# An antibody Fv against a bacterial WYL domain-containing protein

The starting design is an antibody Fv modelled against a helix and neighbouring loops of a bacterial WYL domain-containing protein. All structures and outcomes here are computed predictions, untested by experiment.

Target sequence: MLTIREKIILAILTRHIIQFNYKKENGEMGARTGEPYEIRKTKAGKEILIVWDLSRNSWRSFRMETIRGVKILRKHFRSRRQGYQEVS

Starting design: VH: QVQLVQSGGGLVQPGGSLRVSCAASGFTLSDYIMDWVRQAPGKGFEWVGRSIFHPDLKTTEYAASVRGRFTISRHTSEDLLYLELNTVKTEDTAVYFCARGGYLNPYSPYDTHELDIWGQGTMVTVSS VL: DIQMTQSPSSVSASVGDRVIITCRASQGISNYLAWYQQKPGRAPRLLIYDVDILQSGVPSRFSGRGSGTEFTLTINSLQPEDFATYYCQQQDLFTRTFGGGTKVEIK

Predicted structure:
């Protein structure tokens, strides 16, 4: 069985869309559907997930530690979007 | 110049074992997802399995028909991919193809994710 | 488990004919849908990936379309080198599934 991190990596490598749950700063659970591009390490040594958020049509980053569940969808995406490398 | 060259195969008795080899040239094997696909005589294709060899994810998947009996492995420094067939059955008789799958570099702007390069095929015959 | 049903199983055609091959999935699939050409005794050749994108070196007389559960390969003006067997293939996260093939033969 793959971990949450391994599922996200698999989705990045195979360019599949993900649905995931994450814990917001206020403690409530959020959900997103998006195109995962990269797990990036911050200056503080934390990992963030760079996602094109399909519901908001924008780049978003999510701390990996806040992600609580991941479903990899059958739908895939091409790596055509620009600007993900500049997301912080 | 990019190619996959296969070797091994041949005649094997039911319950026996053999190994099919696949050598990459013109590209680095460790940069790609690699698949094995088989074609029984006069039939269509059956996917056999897939190998992902990425620093953060190393995994192998198999079709239910071969899981527990076949093993996919790599000798990545020599750009070699192997399929070991164990406990073979007559229904394993087929031409076995290795094929190059999706590119593992997440920064690539262009990637087919499909089997764009195939080996020439290796016949495996399971017969008493 | 996804099944790919390909039709027709064979077609007799003349040079210059339009040939249409259909592939149906048992349930909705991603756009990781490819088409391959195979000649007897040879390895398959990738023609089309992502439903409708031609692989490098493939003539423009080949085209693909479709979404969801139904996909087609069209050969607009059949050439002598196009007599072969054609296979669709879908890819999900862990597995690949092929259609049963369509043999295109000389009439």
């Amino acid at each position: 069985m793959l971990t949450i991190r391994e599922k996200i990596i698999l989705a990045i490598l195979t360019r599949h869309i993900i649905q995931f749950n994450y814990k917001k700063e206020n403690g409530e659970m959020g959900a997103r559907t998006g195109e995962p591009y990269e797990i990036r390490k911050t200056k503080a040594g934390k990992e963030i997930l760079i996602v094109w958020d399909l519901s908001r049509n924008s780049w978003r980053s999510f701390r990996m530690e806040t992600i609580r569940g991941v479903k990899i969808l059958r739908k895939h995406f091409r790596s055509r979007r620009q600007g993900y490398q500049e997301v912080s | 110049q990019v190619q996959l060259v296969q070797s091994g195969g041949g005649l094997v008795q039911p319950g026996g074992s053999l190994r099919v080899s696949c050598a990459a040239s013109g590209f680095t094997l460790s940069d790609y997802i690699m698949d094995w696909v088989r074609q029984a005589p006069g039939k269509g294709f059956e996917w056999v399995g897939r190998s992902i060899f990425h620093p953060d994810l190393k995994t192998t998947e198999y079709a239910a028909s071969v899981r527990g009996r076949f093993t996919i492995s790599r000798h990545t420094s020599e750009d070699l991919l192997y399929l070991e067939l164990n406990t073979v059955k007559t229904e394993d008789t087929a031409v076995y193809f290795c094929a190059r799958g999706g590119y593992l570099n997440p920064y690539s702007p262009y990637d087919t994710h499909e089997l764009d390069i195939w080996g020439q095929g290796t016949m495996v015959t399971v017969s008493s | 488990d996804i099944q790919m049903t390909q039709s027709p199983s064979s077609v007799s055609a003349s040079v210059g004919d339009r040939v249409i091959i259909t592939c149906r999935a048992s349930q909705g699939i991603s756009n990781y849908l490819a088409w391959y050409q195979q000649k007897p005794g040879r390895a398959p050749r990738l023609l089309i990936y992502d439903v409708d994108i031609l692989q490098s070196g493939v003539p423009s007389r080949f085209s693909g379309r479709g979404s969801g559960t139904e996909f087609t390969l069209t050969i607009n003006s059949l050439q002598p080198e196009d007599f072969a067997t054609y296979y669709c293939q879908q890819q999900d996260l862990f597995t690949r599934t092929f259609g049963g093939g369509t043999k295109v033969e000389i009439k």

Binder residues are labelled heavy or light and numbered sequentially along each chain, without an antibody numbering scheme.

Heavy H54, D56 and L57 in CDR-H2, heavy L104 in CDR-H3, and light L93 and F94 cover a hydrophobic helical patch formed by target I9, L10 and L13. Heavy D111 and light D92 form salt bridges with target R15 and R74 respectively, while CDR-L1 lies against target H76. This design is the first running best.

## Round 1: heavy H54L and L57V

Due to heavy H54L and L57V, the predicted interaction is severely undermined. Heavy H54 normally rests on target L13, and heavy L57 spans target E6, I9 and L10. Valine's shorter reach may leave this patch poorly covered, but the variant has no reliable pose in which to check. The starting design stays.

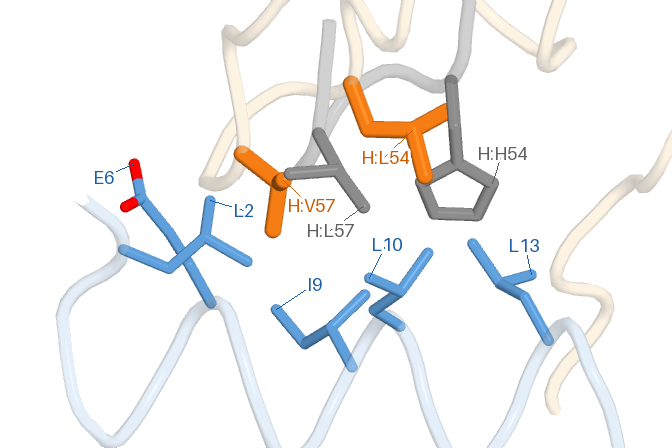
Heavy H54L and L57V beside target L2, E6, I9, L10 and L13, with old side chains gray, new ones orange and target residues blue. These views use one predicted model apiece and draw its polar contacts as dashes; the text follows the consensus of the predictions, so the two can differ.

## Round 2: heavy L104F and light D50Y

Following heavy L104F and light D50Y, predicted binding is essentially unaltered. Phenylalanine takes over leucine's contact with target L13. Tyrosine lies against target R78, which the aspartate only grazes, while light Y32 loses contact with target H16. Gain and loss may cancel, and neither substitution is kept.

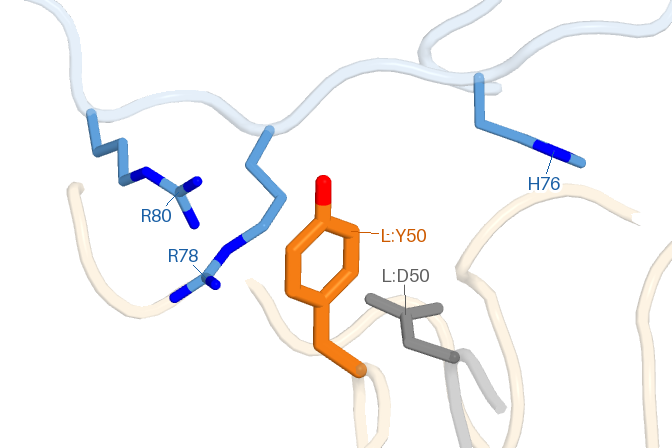
Light D50Y beside target H76, R78 and R80.

## Round 3: heavy P106S and Y107R

Consider heavy P106S and Y107R: together they help predicted binding. Proline only skims the target, whereas heavy S106 makes a backbone hydrogen bond with target R80, and heavy P109 now meets target S79. Arginine gives up the tyrosine's hydrogen bond to target E38 and most of its contact with target Y84 and Q85. Removing proline may let the loop settle more favorably despite these losses. The variant becomes the running best.

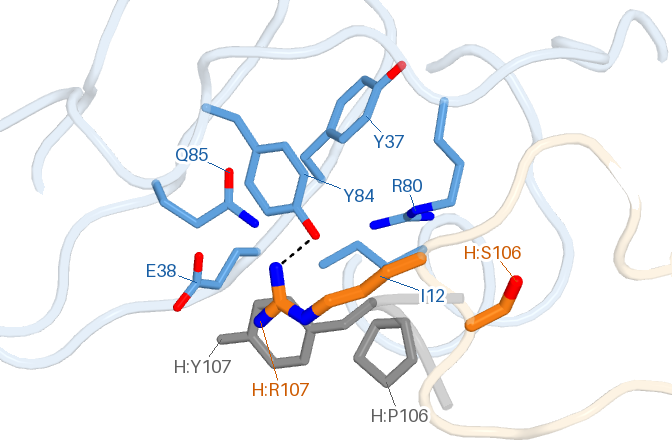
Heavy P106S and Y107R beside target E38, R80, Y84 and Q85.

## Round 4: heavy D111S and light D92E

Due to heavy D111S and light D92E, the modelled interaction is weakened. Serine keeps the backbone hydrogen bond to target R15, and the longer glutamate makes fuller contact with target R74. Heavy H113 gains target T14, while heavy P109 loses target S79. Removing a negative charge near target R15 may be the cost. The running best stands.

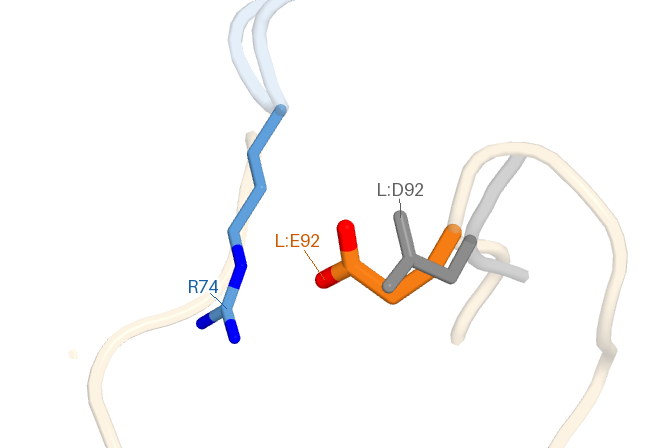
Light D92E beside target R74.

## Round 5: light I29P and S30M

Following light I29P and S30M, computed binding is about the same. The old residues only brush the target loop from R74 to H76, and the new ones make no lasting contact, which suggests there is little to lose here. Light D50 also stops resting on target R78. The pair is set aside.

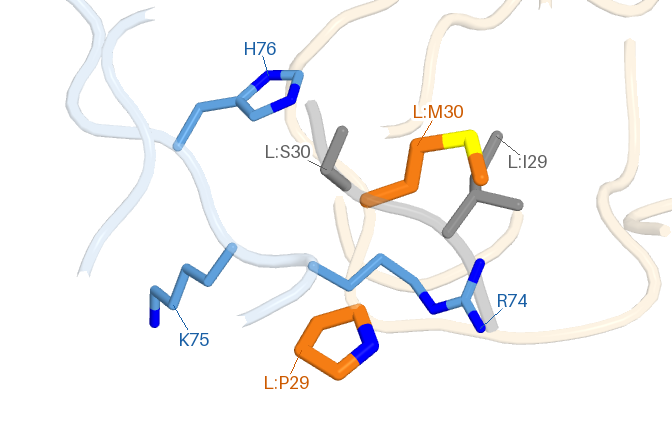
Light I29P and S30M beside target R74, K75 and H76.

## Round 6: heavy L104F and H113Q

Take heavy L104F and H113Q, which improve predicted binding. Phenylalanine retains the contact with target L13 and may cover it better with its broad ring. Glutamine loses histidine's hydrogen bonds to target R15 and the target L13 backbone, and heavy P109 leaves target S79. These contacts do not readily explain the gain. Both substitutions join the running best.

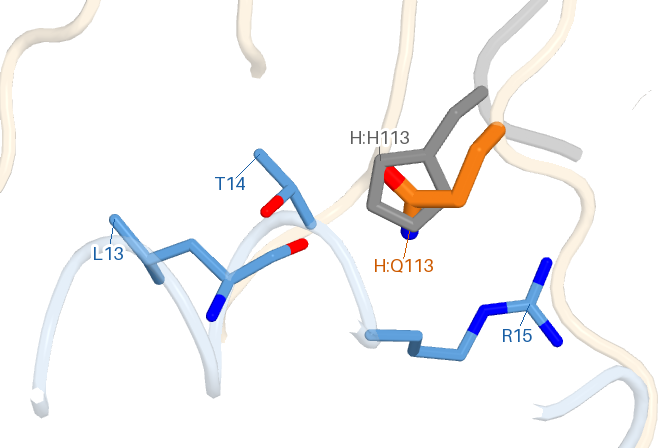
Heavy H113Q beside target L13, T14 and R15.

## Round 7: heavy D56N and light L93Q

With heavy D56N and light L93Q, the predicted interaction is badly undermined, and no dependable pose emerges. In the running best, heavy D56 forms a salt bridge with target R5 and touches target I9, while light L93 nestles among target L10, H16 and I72. Neutralizing the acid and making the leucine site polar could each do harm. Both are discarded.

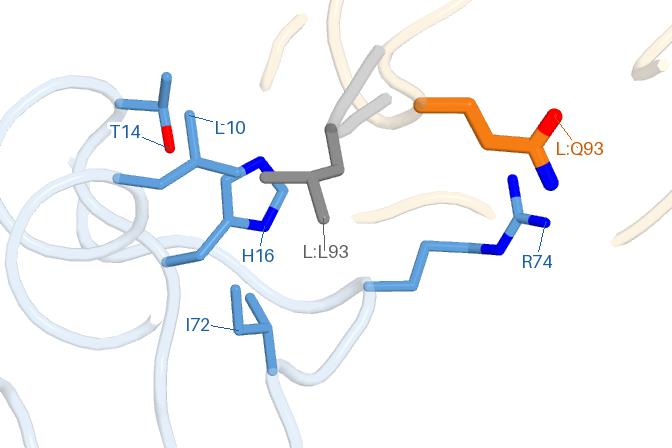
Light L93Q, laid onto the earlier design's pose, beside target L10, H16 and I72.

## Round 8: heavy D56W and light N31I

Following heavy D56W and light N31I, expected binding is sharply reduced. Bulky, neutral tryptophan cannot reproduce the salt bridge to target R5. Isoleucine replaces an asparagine that touches target R78 and makes a backbone hydrogen bond with target H76. The variant cannot be placed reliably, so the cause is uncertain, and the running best stays.

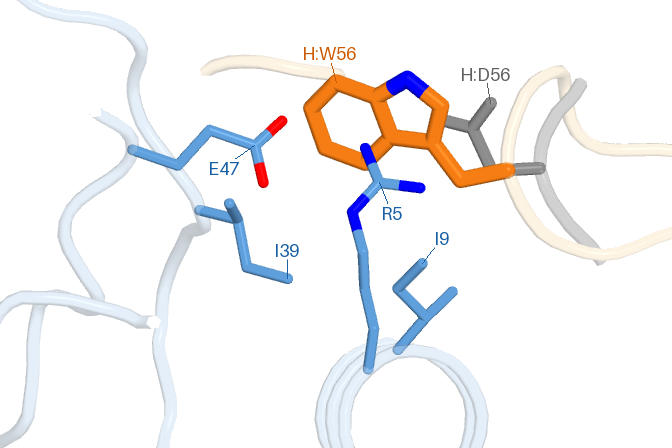
Heavy D56W beside target R5, I9, I39 and E47.

## Round 9: light D50W and L93V

Consider light D50W and L93V: they greatly hurt predicted binding. Tryptophan lies against target R15 and R78 but forfeits aspartate's salt bridge to the former and backbone hydrogen bond to the latter. Valine holds target H16 and I72 but no longer reaches target L10. These losses apparently outweigh new contacts from light Q27 to target R74 and light S30 to target K75. Neither substitution is kept.

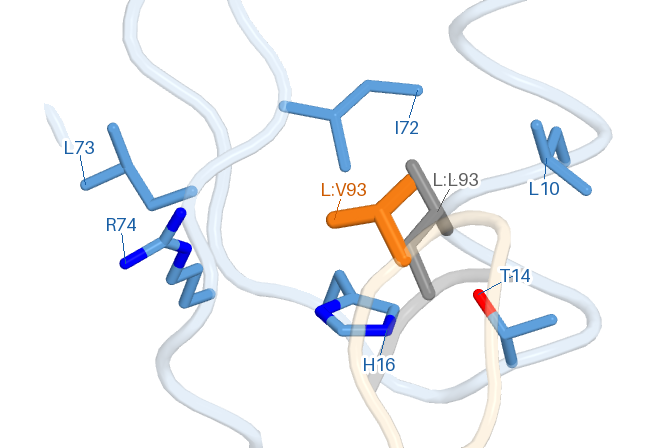
Light L93V beside target L10, H16 and I72.

## Round 10: heavy P109L and light F94L

With heavy P109L and light F94L, the modelled interaction is largely undisturbed. Heavy position 109 trades target R80 for target Y84, light position 94 releases target L10, and light Y32 gains target T14. These contacts seem exchangeable, and the running best is unchanged.

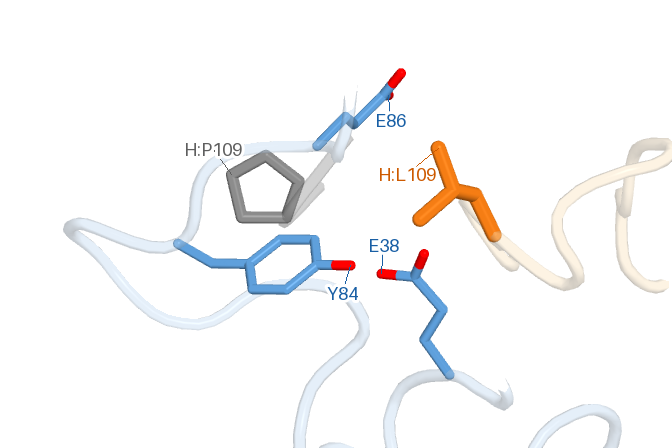
Heavy P109L beside target E38, Y84 and E86, with the old binder laid onto the new pose.

## Round 11: heavy Y110D and light D50Y

Following heavy Y110D and light D50Y, predicted binding is enhanced. Heavy position 110 has no persistent target contact before or after. Light Y50 stays against target R78 but loses the backbone hydrogen bond there and the salt bridge to target R15. That arginine instead gains a salt bridge with heavy D111, a backbone hydrogen bond with heavy Y103 and contact with heavy Q113.

This regrouping may outweigh further losses at heavy H54, light D52 and light F94, though neither substitution can be credited alone. Both enter the running best.

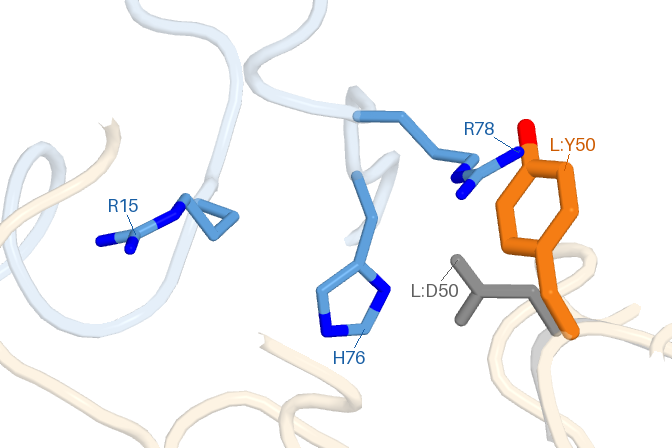
Light D50Y beside target R15, H76 and R78.

## Round 12: heavy Q113D and light Y50D

Due to heavy Q113D and light Y50D, the computed interaction is greatly weakened. The aspartates turn simple contacts into salt bridges with target R15 and R78 respectively. However, target R15 loses its bonds to heavy Y103 and D111, and target R74 its hydrogen bond to light Q27. The added acids may compete with a better arrangement. The running best stands.

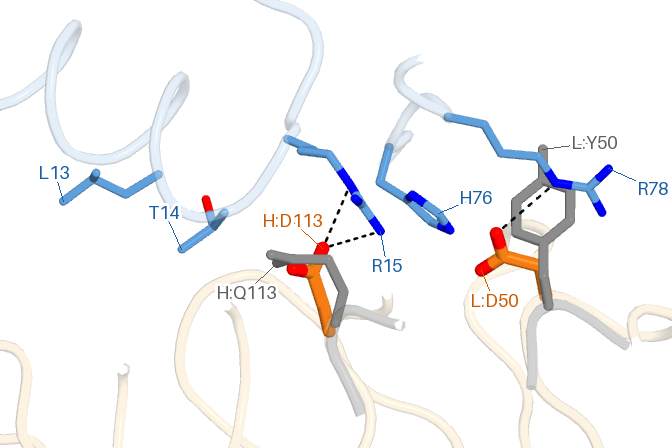
Heavy Q113D and light Y50D beside target R15, H76 and R78.

## Round 13: heavy D56S and L57R

After heavy D56S and L57R, predicted binding falls steeply, with no trustworthy pose. Serine removes the charge paired with target R5, while arginine puts a positive charge where leucine covers target E6, I9 and L10. Either could disfavor this largely hydrophobic site. Both are dropped.

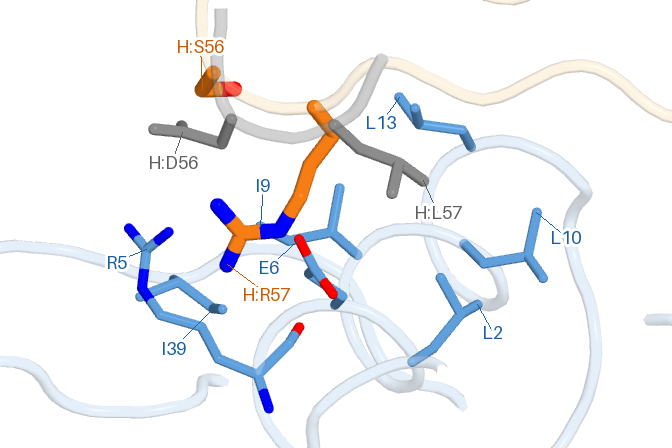
Heavy D56S and L57R, laid onto the earlier design's pose, beside target R5, E6, I9 and L10.

## Round 14: heavy D56L and F104S

Take heavy D56L and F104S, which severely hurt expected binding. Leucine cannot pair with target R5 as aspartate does, and serine offers little of phenylalanine's nonpolar cover for target L13. Without a reliable pose, both explanations remain inferences. The running best stays.

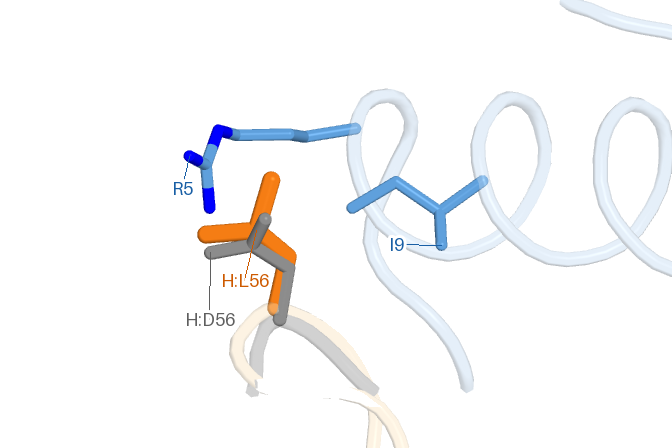
Heavy D56L beside target R5 and I9.

## Round 15: heavy D56E and light Q27F

Due to heavy D56E and light Q27F, the predicted interaction is undermined. Glutamate preserves the salt bridge to target R5 and the contact with target I9, which heavy H54 now also touches. Phenylalanine loses glutamine's hydrogen bond to target R74. That loss is a plausible cause, although the longer acid may also fit less well. Neither is kept.

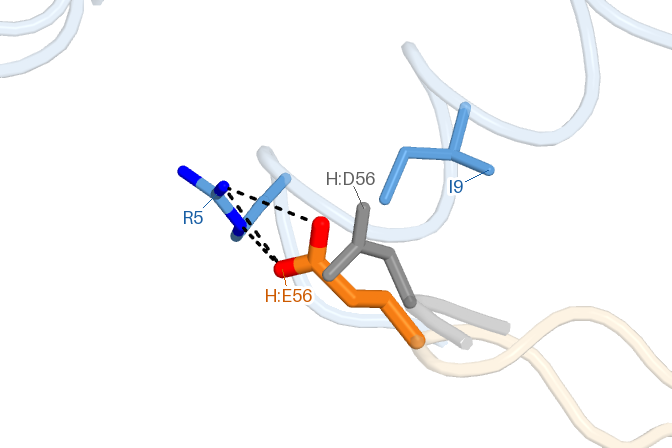
Heavy D56E beside target R5 and I9.

## The final design and what the target favors

The overall best is the round 11 design, carrying heavy L104F, P106S, Y107R, Y110D and H113Q with light D50Y. It is predicted to bind far better than the start, with moderate confidence in its interface.

Final design: VH: QVQLVQSGGGLVQPGGSLRVSCAASGFTLSDYIMDWVRQAPGKGFEWVGRSIFHPDLKTTEYAASVRGRFTISRHTSEDLLYLELNTVKTEDTAVYFCARGGYFNSRSPDDTQELDIWGQGTMVTVSS VL: DIQMTQSPSSVSASVGDRVIITCRASQGISNYLAWYQQKPGRAPRLLIYYVDILQSGVPSRFSGRGSGTEFTLTINSLQPEDFATYYCQQQDLFTRTFGGGTKVEIK

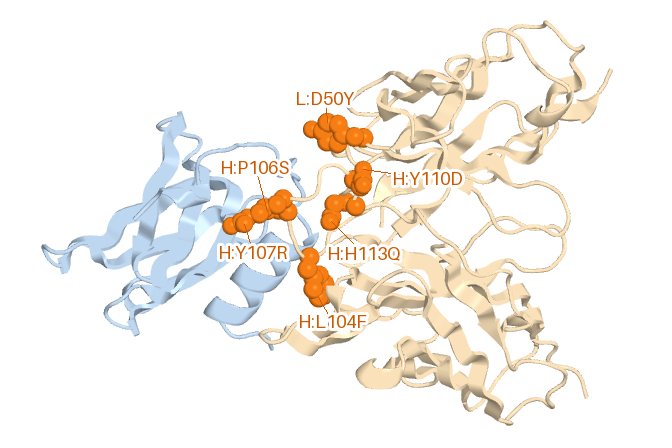
The final complex, with the target pale blue, the binder pale orange and side chains that differ from the start as orange spheres.

On the target helix, the predictions favor sizeable hydrophobic side chains: heavy L57 over target I9 and L10, and heavy F104 alongside heavy H54 on target L13. Nearby, light L93 covers target H16 and I72. They also favor aspartate at heavy 56, opposite target R5. Every variant lacking an acid there loses a reliable pose, although each carries a second substitution.

Around the target loops, the favored arrangement surrounds target R15 with heavy Y103, D111 and Q113, offers target R74 the polar light Q27 and acidic light D92, and sets the light Y32 and Y50 rings against target R78. Heavy S106 and R107 are favored as a pair, as is heavy D110 with light Y50.

The paired results argue against shortening the interface leucines or making them polar, removing the acids facing target R5 and R15, and adding salt bridges at the expense of an existing network.